# Antibody edits against a RovC-like domain

Target sequence: MAKPQFLDEPPQDQQLTSYDREHMALYLRLLDAHRDGADWREAVQILFKLDPAVDPERCRKVHDAHLARAQWMTEHGYRELLGRDRPG

Starting antibody Fv: VH: QVQLVQSGAEVKKPGSSVKVSCKASGGIFKDYAFHWVRQAPGQGLEWMGGIIVRSGTTDYNQRFKGRVTITADESTSTAYMELSSLRSEDTAVYYCARSENDKLEASDNLYWGQGTLVTVSS VL: DIVMTQTPLSLSVTPGQPASISCRSSQSLLYHGFTNILHWYLQKPGQSPQLLIYFASLRASGVPDRFSGSGSGTDFTLKISRVEAEDVGVYYCMQALQVPLTFGQGTKLEIK

Modelled complex:
Amino acid sequence: MAKPQFLDEPPQDQQLTSYDREHMALYLRLLDAHRDGADWREAVQILFKLDPAVDPERCRKVHDAHLARAQWMTEHGYRELLGRDRPG
Amino acid sequence: QVQLVQSGAEVKKPGSSVKVSCKASGGIFKDYAFHWVRQAPGQGLEWMGGIIVRSGTTDYNQRFKGRVTITADESTSTAYMELSSLRSEDTAVYYCARSENDKLEASDNLYWGQGTLVTVSS
Amino acid sequence: DIVMTQTPLSLSVTPGQPASISCRSSQSLLYHGFTNILHWYLQKPGQSPQLLIYFASLRASGVPDRFSGSGSGTDFTLKISRVEAEDVGVYYCMQALQVPLTFGQGTKLEIK
């Protein structure tokens, strides 16, 4: 039972957070879905196990916030991941 | 908590087939992809193929030229690998491994079973 | 197929000393421009492989902080800051960007 829970919005920071490191696979799957033109409702059901028919406003927020953070990582976050010469 | 429990060791004659099982626990079986990797004595690791459980989609290493069949049984949460037309070079430990997602490519890490020794001798 | 090349293939290390293992891929493993689909495993004698580092630089749960991974694109490094007796075994890098999944040849680490 080590699967991290998700927040409605990832912490906003100019640096990679511990939340980001724990959710790298999720960010990659969101980027894949976005590249492939997937419906955000399908993505949120599959990736977050949320039902967009029940609470569409929250589901959209969770999806969009995580996608935005993933996109930020393609532009800025890799510097921390690659350029920080720190163990793990 | 992921556990992959494989079937026991087997001794086979050349030309026969072997079917190794991999019973999975931890999580929803249909959410995952399973891989099979082998290791000949004193040698490295070689990917044989995998299956995406939800879709039944399989992919195989061409080095085995259609001798490998990978299946999954949702009712028992068990993945299978069958290798046919066995040769002495097929003597190896066979591992099942589960990805955390339902993809064979661009995947995260693998969780490994304990391995199954298959010995092919006349 | 993506070819993975490890160096050295064998290491003999005095306890408490550092160790470094290189892994090179024949193609870039960079995905979406920010992460590398490259994982490091340790196979201890008589055991199945166990995860050390995923996505090139992230330590798996329970892995001591003396293990670290770095690199991007085609060049990757696993470092052990202070080798201990329990670290003996064979280290493998694996790319999972595309099928067939491929492994480096392995680096056997021994205590001198």

The target is the T6SS transcription factor RovC-like DNA binding domain-containing protein from Alphaproteobacteria, possibly a single domain of it. Its largely helical site has a hydrophobic patch (Met24, Ala25, Leu28, Leu31, Met73, Tyr78, Leu81) alongside charged Arg29, Asp32, Arg35 and Lys49.

All structures and outcomes here are computed, and none is measured. Numbering is sequential along each chain. Antibody residues are marked heavy or light; unmarked residues belong to the target.

## Mutant 1

Problem: Heavy Asp108 grazes Ala25, and light Phe55 rests on Met24, Ala25 and Leu28. What follows from changing heavy aspartate 108 to leucine and light phenylalanine 55 to arginine?

Solution: The mutant comes out far behind the start in the prediction, with no reliable pose. Burying arginine against hydrophobic residues is a plausible cost, though neither edit is isolated.

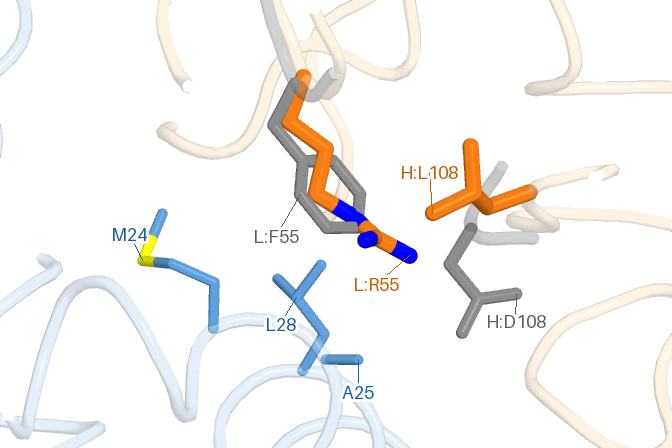
Light Arg55 and heavy Leu108 overlaid on the earlier pose near Met24, Ala25 and Leu28, with old side chains gray, new ones orange and target residues blue. Each close-up shows one of several predicted models, with close polar atoms joined by dashes; some don't hold up in repeat predictions, and the text doesn't count them.

## Mutant 2

Problem: Light Ser57 skims Leu81, while light Ala96 has no steady contact. What about light serine 57 to leucine with light alanine 96 to leucine?

Solution: This pair outperforms the start in silico and is kept. Light Leu57 lies against Leu81, while light Leu96 makes no lasting contact. Heavy Asp108 settles onto Ala25, and heavy Asp102 loses its Arg29 salt bridge. Added hydrophobic contact may help, but either edit could be responsible.

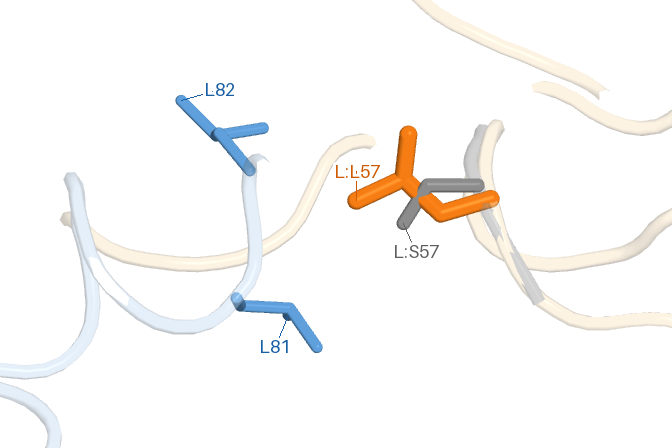
Light serine 57 to leucine, with Leu81 and Leu82.

## Mutant 3

Problem: Light Phe34 nestles among Met24, Leu28, Leu31, Met73, Thr74 and Tyr78; light Thr35 touches Leu28. How do light phenylalanine 34 to alanine and light threonine 35 to glutamine fare?

Solution: They underperform severely in silico, and no dependable pose emerges. Alanine probably leaves the ring's space empty, although glutamine may also interfere.

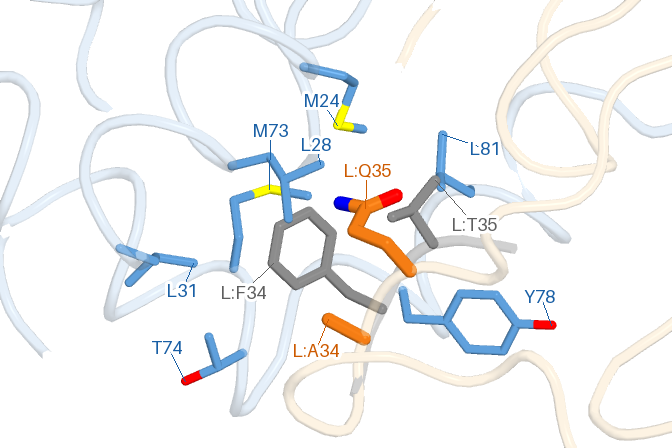
Light Ala34 and light Gln35 edits, with Met24, Leu28 and Tyr78.

## Mutant 4

Problem: Light His32, in CDR-L1, touches Leu28 and Leu31 and hydrogen-bonds to Asp32. What does light histidine 32 to tyrosine do?

Solution: It comes out ahead in the prediction and is carried forward. Tyrosine lies against Leu31 and Asp32, hydrogen-bonding to their backbones and to the Asp32 and Arg35 side chains. Light Tyr31 also gains contact with Leu28. A polar ring seems to suit this boundary between hydrophobic and charged surface.

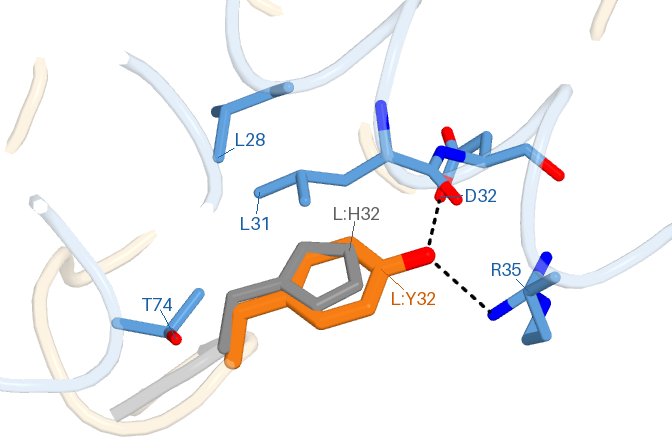
Light histidine 32 to tyrosine, with Leu31, Asp32 and Arg35.

## Mutant 5

Problem: Heavy Glu100 brushes Arg29, and light Tyr32 bonds to Leu31, Asp32 and Arg35. What if we change heavy glutamate 100 to aspartate and light tyrosine 32 to histidine?

Solution: The prediction puts this behind the best design so far. Histidine still touches Leu31 and bonds to Asp32, but lacks tyrosine's other hydrogen bonds, which may contribute to the decline.

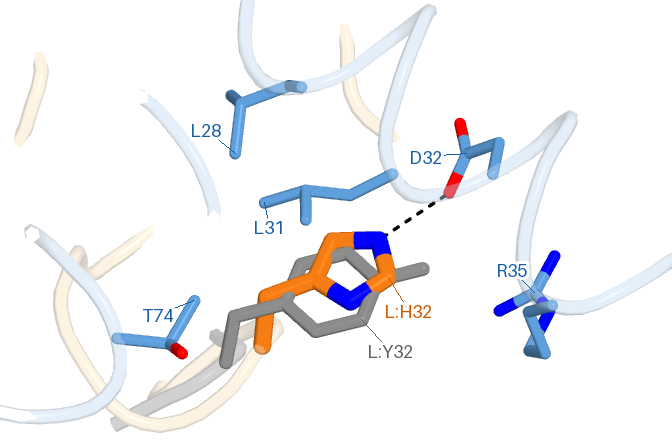
Light tyrosine 32 to histidine, with Leu31, Asp32 and Arg35.

## Mutant 6

Problem: Heavy Asp31 forms a salt bridge with Lys49, and light Tyr32 bonds to both Asp32 and Arg35. What comes of heavy aspartate 31 to glutamate with light tyrosine 32 to arginine?

Solution: In silico, the mutant underperforms by a wide margin. The Lys49 bridge survives and light Arg32 pairs with Asp32, but the pose shifts. Repulsion from nearby Arg35 may outweigh the new bridge.

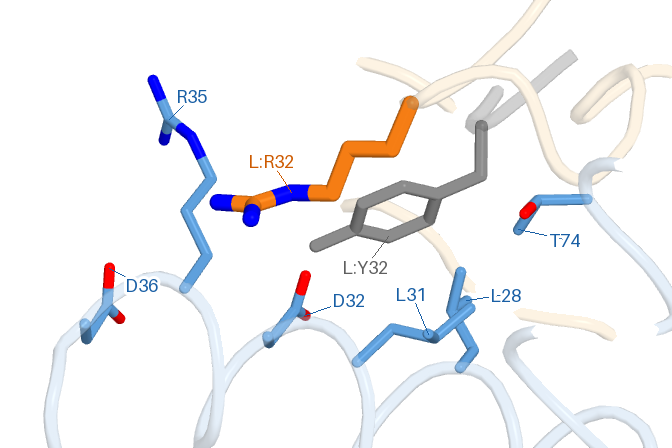
Light tyrosine 32 to arginine, with Asp32, Arg35 and Asp36.

## Mutant 7

Problem: Heavy Glu100 just reaches Arg29, while light Tyr32 engages Leu31, Asp32 and Arg35. How about heavy glutamate 100 to aspartate with light tyrosine 32 to methionine?

Solution: This comes out behind in the prediction. The heavy Asp100 backbone bonds to Arg29, and methionine leans on Leu31 and Arg35. Such packing probably cannot replace tyrosine's hydrogen bonds.

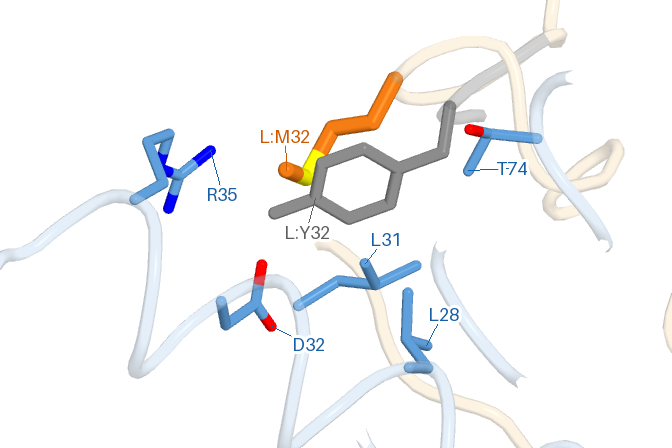
Light tyrosine 32 to methionine, with Leu31, Asp32 and Arg35.

## Mutant 8

Problem: Light Gly33 grazes Tyr78, and light Phe34 covers the hydrophobic patch. What happens with light glycine 33 to aspartate and light phenylalanine 34 to serine?

Solution: The pair underperforms in silico. The pose moves, aspartate finds no steady partner, and serine retains only Thr74 and Tyr78. Lost hydrophobic burial is a likely cause.

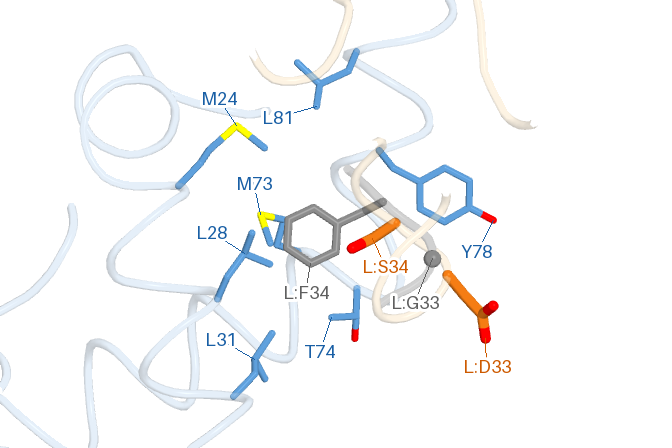
Light Asp33 and light Ser34 edits, with Met24, Thr74 and Tyr78.

## Mutant 9

Problem: Light Tyr32 hydrogen-bonds to Leu31, Asp32 and Arg35. What does light tyrosine 32 to valine do alone?

Solution: Valine falls far behind in the prediction. It touches only Arg35, and heavy Lys103 switches its salt bridge from Asp32 to Asp36. A short, nonpolar side chain apparently cannot supply the reach or bonding favored here.

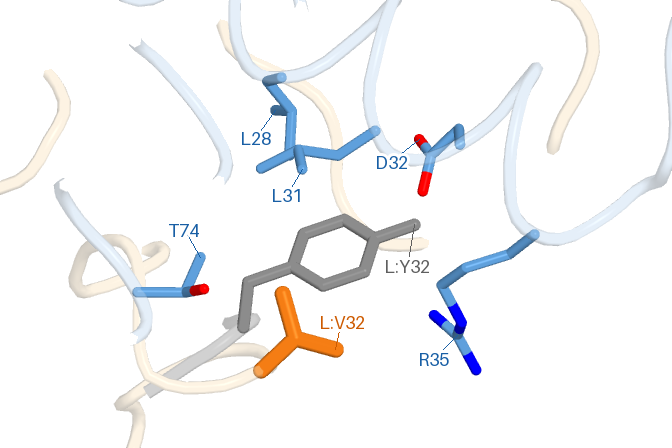
Light tyrosine 32 to valine, with Leu31, Asp32 and Arg35.

## Mutant 10

Problem: Light Phe34 spans the hydrophobic patch, and light Phe55 covers Met24, Ala25 and Leu28. How do light phenylalanine 34 to leucine and light phenylalanine 55 to tyrosine fare?

Solution: Together they underperform in silico. Leucine reaches only Met24, Met73 and Leu81, and tyrosine loses Ala25. Shape therefore seems to matter as well as hydrophobicity.

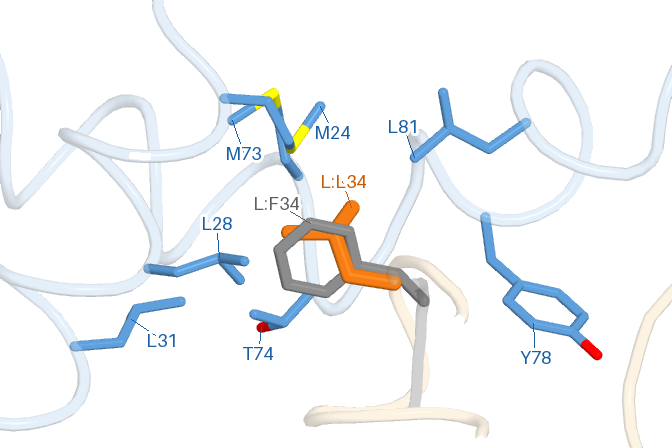
Light phenylalanine 34 to leucine, with Met24, Met73 and Leu81.

## Mutant 11

Problem: Light Tyr31 rests on Leu28 and bonds to Asp32; light Gly33 skims Tyr78. What follows from light tyrosine 31 to asparagine and light glycine 33 to leucine?

Solution: The mutant lands far behind in the prediction and cannot be placed reliably. Losing the ring could remove packing, while replacing glycine could strain the loop.

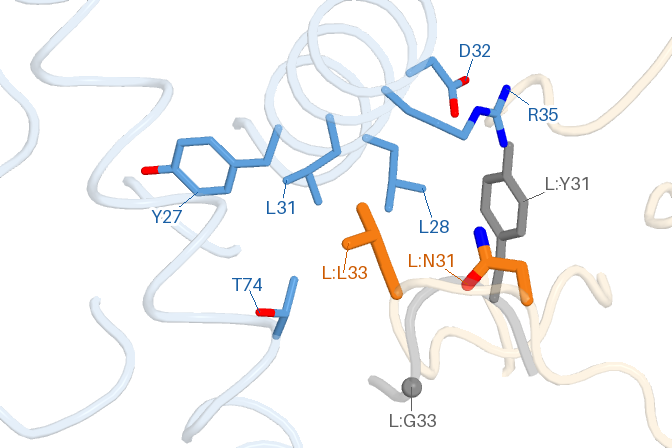
Light Asn31 and light Leu33 edits overlaid on the earlier pose, with Leu28 and Asp32.

## Mutant 12

Problem: Heavy Lys103 pairs with Asp32 but sits near positive Arg35; light Thr35 touches Leu28. What about heavy lysine 103 to serine with light threonine 35 to alanine?

Solution: The mutant outperforms the best design so far in silico, and both edits stay. Serine has no steady contact, alanine keeps Leu28, and light Ser72 gains Leu82. Relieving repulsion may compensate for the lost bridge, though the edits' effects cannot be separated.

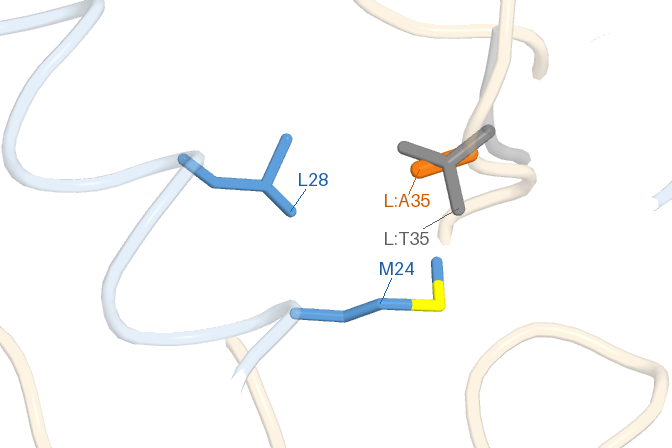
Light threonine 35 to alanine, with Met24 and Leu28.

## Mutant 13

Problem: Heavy Arg54 lacks a steady contact, and light Leu57 rests on Leu81. What comes of heavy arginine 54 to tyrosine and light leucine 57 to serine?

Solution: The prediction is about level, so neither is kept. Tyrosine finds no partner, and serine bonds to the Leu81 backbone. In the shifted pose heavy Asp102 pairs with Arg29 and light Leu58 reaches Leu81, perhaps offsetting the lost packing.

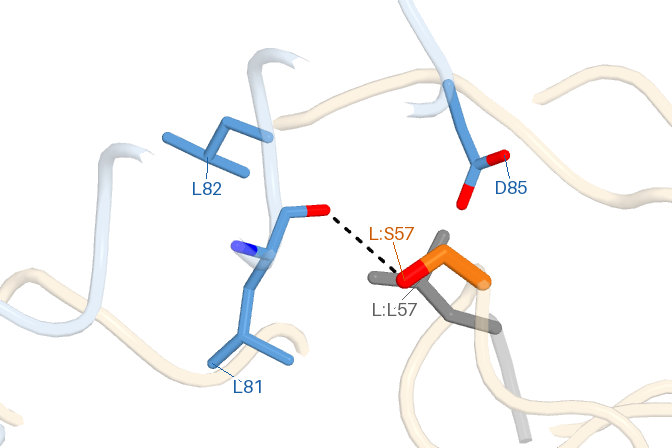
Light leucine 57 to serine, with Leu81, Leu82 and Asp85.

## Mutant 14

Problem: Light Tyr32 now touches and bonds to Leu31 and Asp32. What does light tyrosine 32 to isoleucine do?

Solution: It underperforms sharply in silico. Isoleucine meets Leu28, Leu31 and Arg35 in a shifted pose but forms no hydrogen bond, suggesting that packing alone is insufficient here.

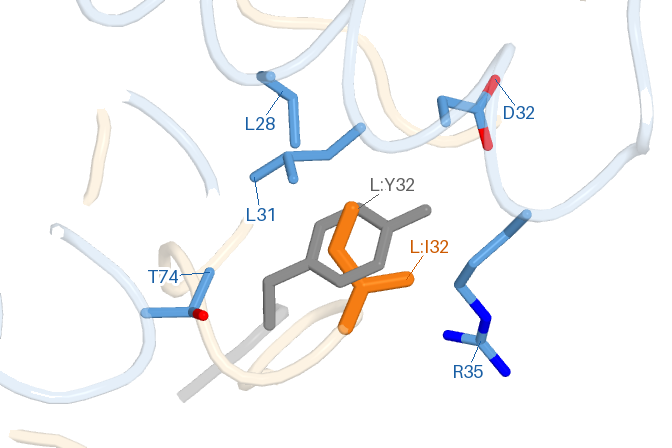
Light tyrosine 32 to isoleucine, with Leu28, Leu31 and Arg35.

## Mutant 15

Problem: In CDR-H3, heavy Asn101 brushes Arg29 and heavy Ser107 has no lasting contact. How do heavy asparagine 101 to aspartate and heavy serine 107 to proline fare?

Solution: They roughly tie with the best design so far in silico and are dropped. Aspartate forms a salt bridge with Arg29, which proline grazes. The cost of stripping water from the charges may cancel the gain.

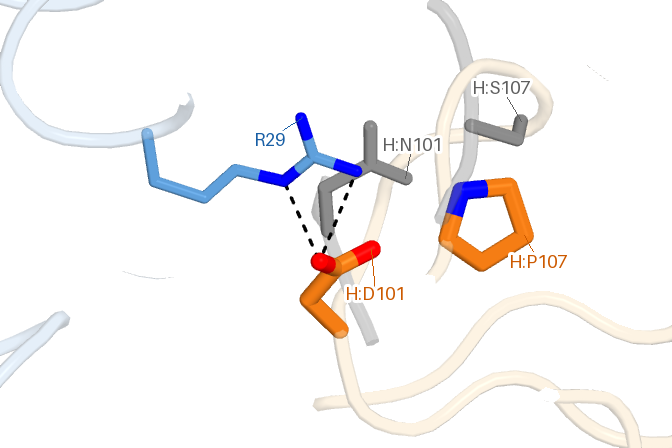
Heavy Asp101 and heavy Pro107 edits, with Arg29.

## Mutant 16

Problem: Heavy Tyr111 has no steady contact, while light Tyr32 bonds to Leu31 and Asp32. What happens with heavy tyrosine 111 to valine and light tyrosine 32 to leucine?

Solution: The pair comes out behind in the prediction. The pose shifts, valine remains without a partner, and leucine touches Leu31 and Arg35. The missing Asp32 bond is again a plausible cost.

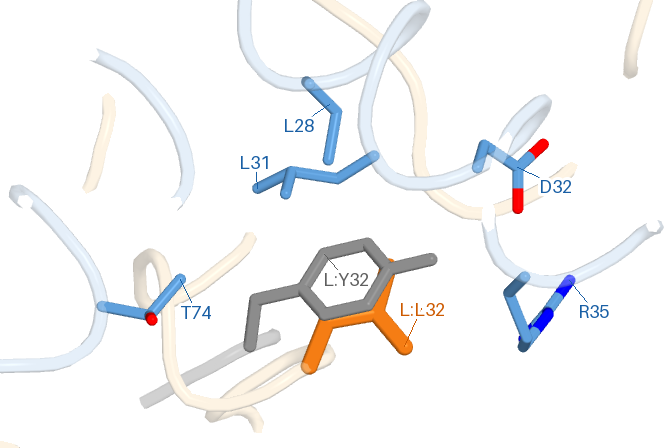
Light tyrosine 32 to leucine, with Leu31, Asp32 and Arg35.

## Mutant 17

Problem: Heavy Asn101 skims Arg29, and light Tyr32 bonds to Leu31 and Asp32. What about heavy asparagine 101 to serine with light tyrosine 32 to histidine?

Solution: This comes out ahead in the prediction, and both edits are kept. Serine only grazes Arg29. Histidine touches Leu28 and Leu31 and bonds to Asp32, while its backbone bonds to Thr74. That bond may help, but histidine trails tyrosine in mutants 4 and 5, and the contacts do not fully explain the reversal.

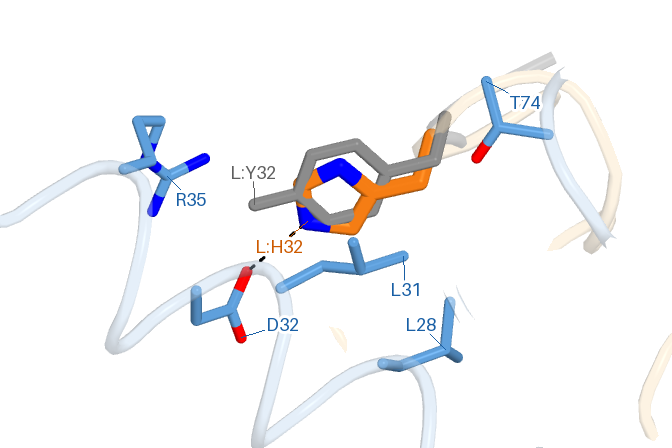
Light tyrosine 32 to histidine, with Leu28, Asp32 and Thr74.

## Mutant 18

Problem: The heavy Ala106 backbone bonds to Arg29, and light Leu57 lies against Leu81. What follows from heavy alanine 106 to glutamine and light leucine 57 to arginine?

Solution: The mutant underperforms greatly in silico. The Arg29 bond persists, and arginine touches Leu81 and Leu82 and bonds to the Glu80 backbone. However, the pose shifts, and CDR-L1 loses contacts with Arg35, Thr74 and Tyr78, which probably outweighs those gains.

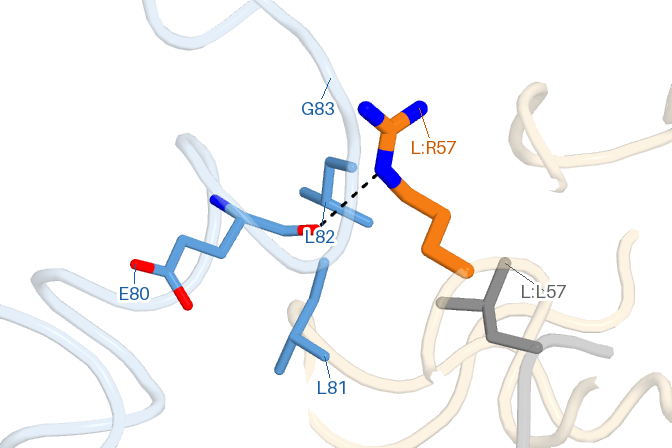
Light leucine 57 to arginine, with Glu80, Leu81 and Leu82.

## What the target wants

The best design overall is mutant 17: VH: QVQLVQSGAEVKKPGSSVKVSCKASGGIFKDYAFHWVRQAPGQGLEWMGGIIVRSGTTDYNQRFKGRVTITADESTSTAYMELSSLRSEDTAVYYCARSESDSLEASDNLYWGQGTLVTVSS VL: DIVMTQTPLSLSVTPGQPASISCRSSQSLLYHGFANILHWYLQKPGQSPQLLIYFALLRASGVPDRFSGSGSGTDFTLKISRVEAEDVGVYYCMQLLQVPLTFGQGTKLEIK

It comes out far ahead of the start in the prediction, with a confidently modelled interface. It carries heavy Ser101 and Ser103 and light Ala35, Leu57 and Leu96 as its changes.

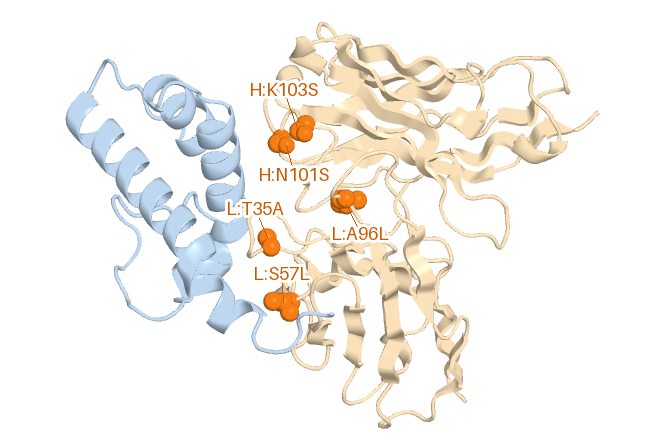
The final complex, with the target pale blue, the antibody pale orange and side chains differing from the start as orange spheres.

The predictions favor an interface carried mainly by the light chain. Light Phe34 and light Phe55 cover the hydrophobic patch around Met24 and Leu28, supported by small light Ala35 and by light Leu58. Light Tyr31 and a polar ring at light position 32, histidine or tyrosine depending on context, hydrogen-bond to Asp32. Light Leu57 suits Leu81, although serine appears tolerable there. Heavy Asp31 adds a salt bridge to Lys49, whereas mutants with extra bridges to Arg29 show no net gain.

The predictions disfavor aliphatic residues or arginine at light position 32. Judging from paired edits, they also disfavor shrinking light Tyr31 or light Phe34, and placing arginine against the hydrophobic surface at light positions 55 or 57.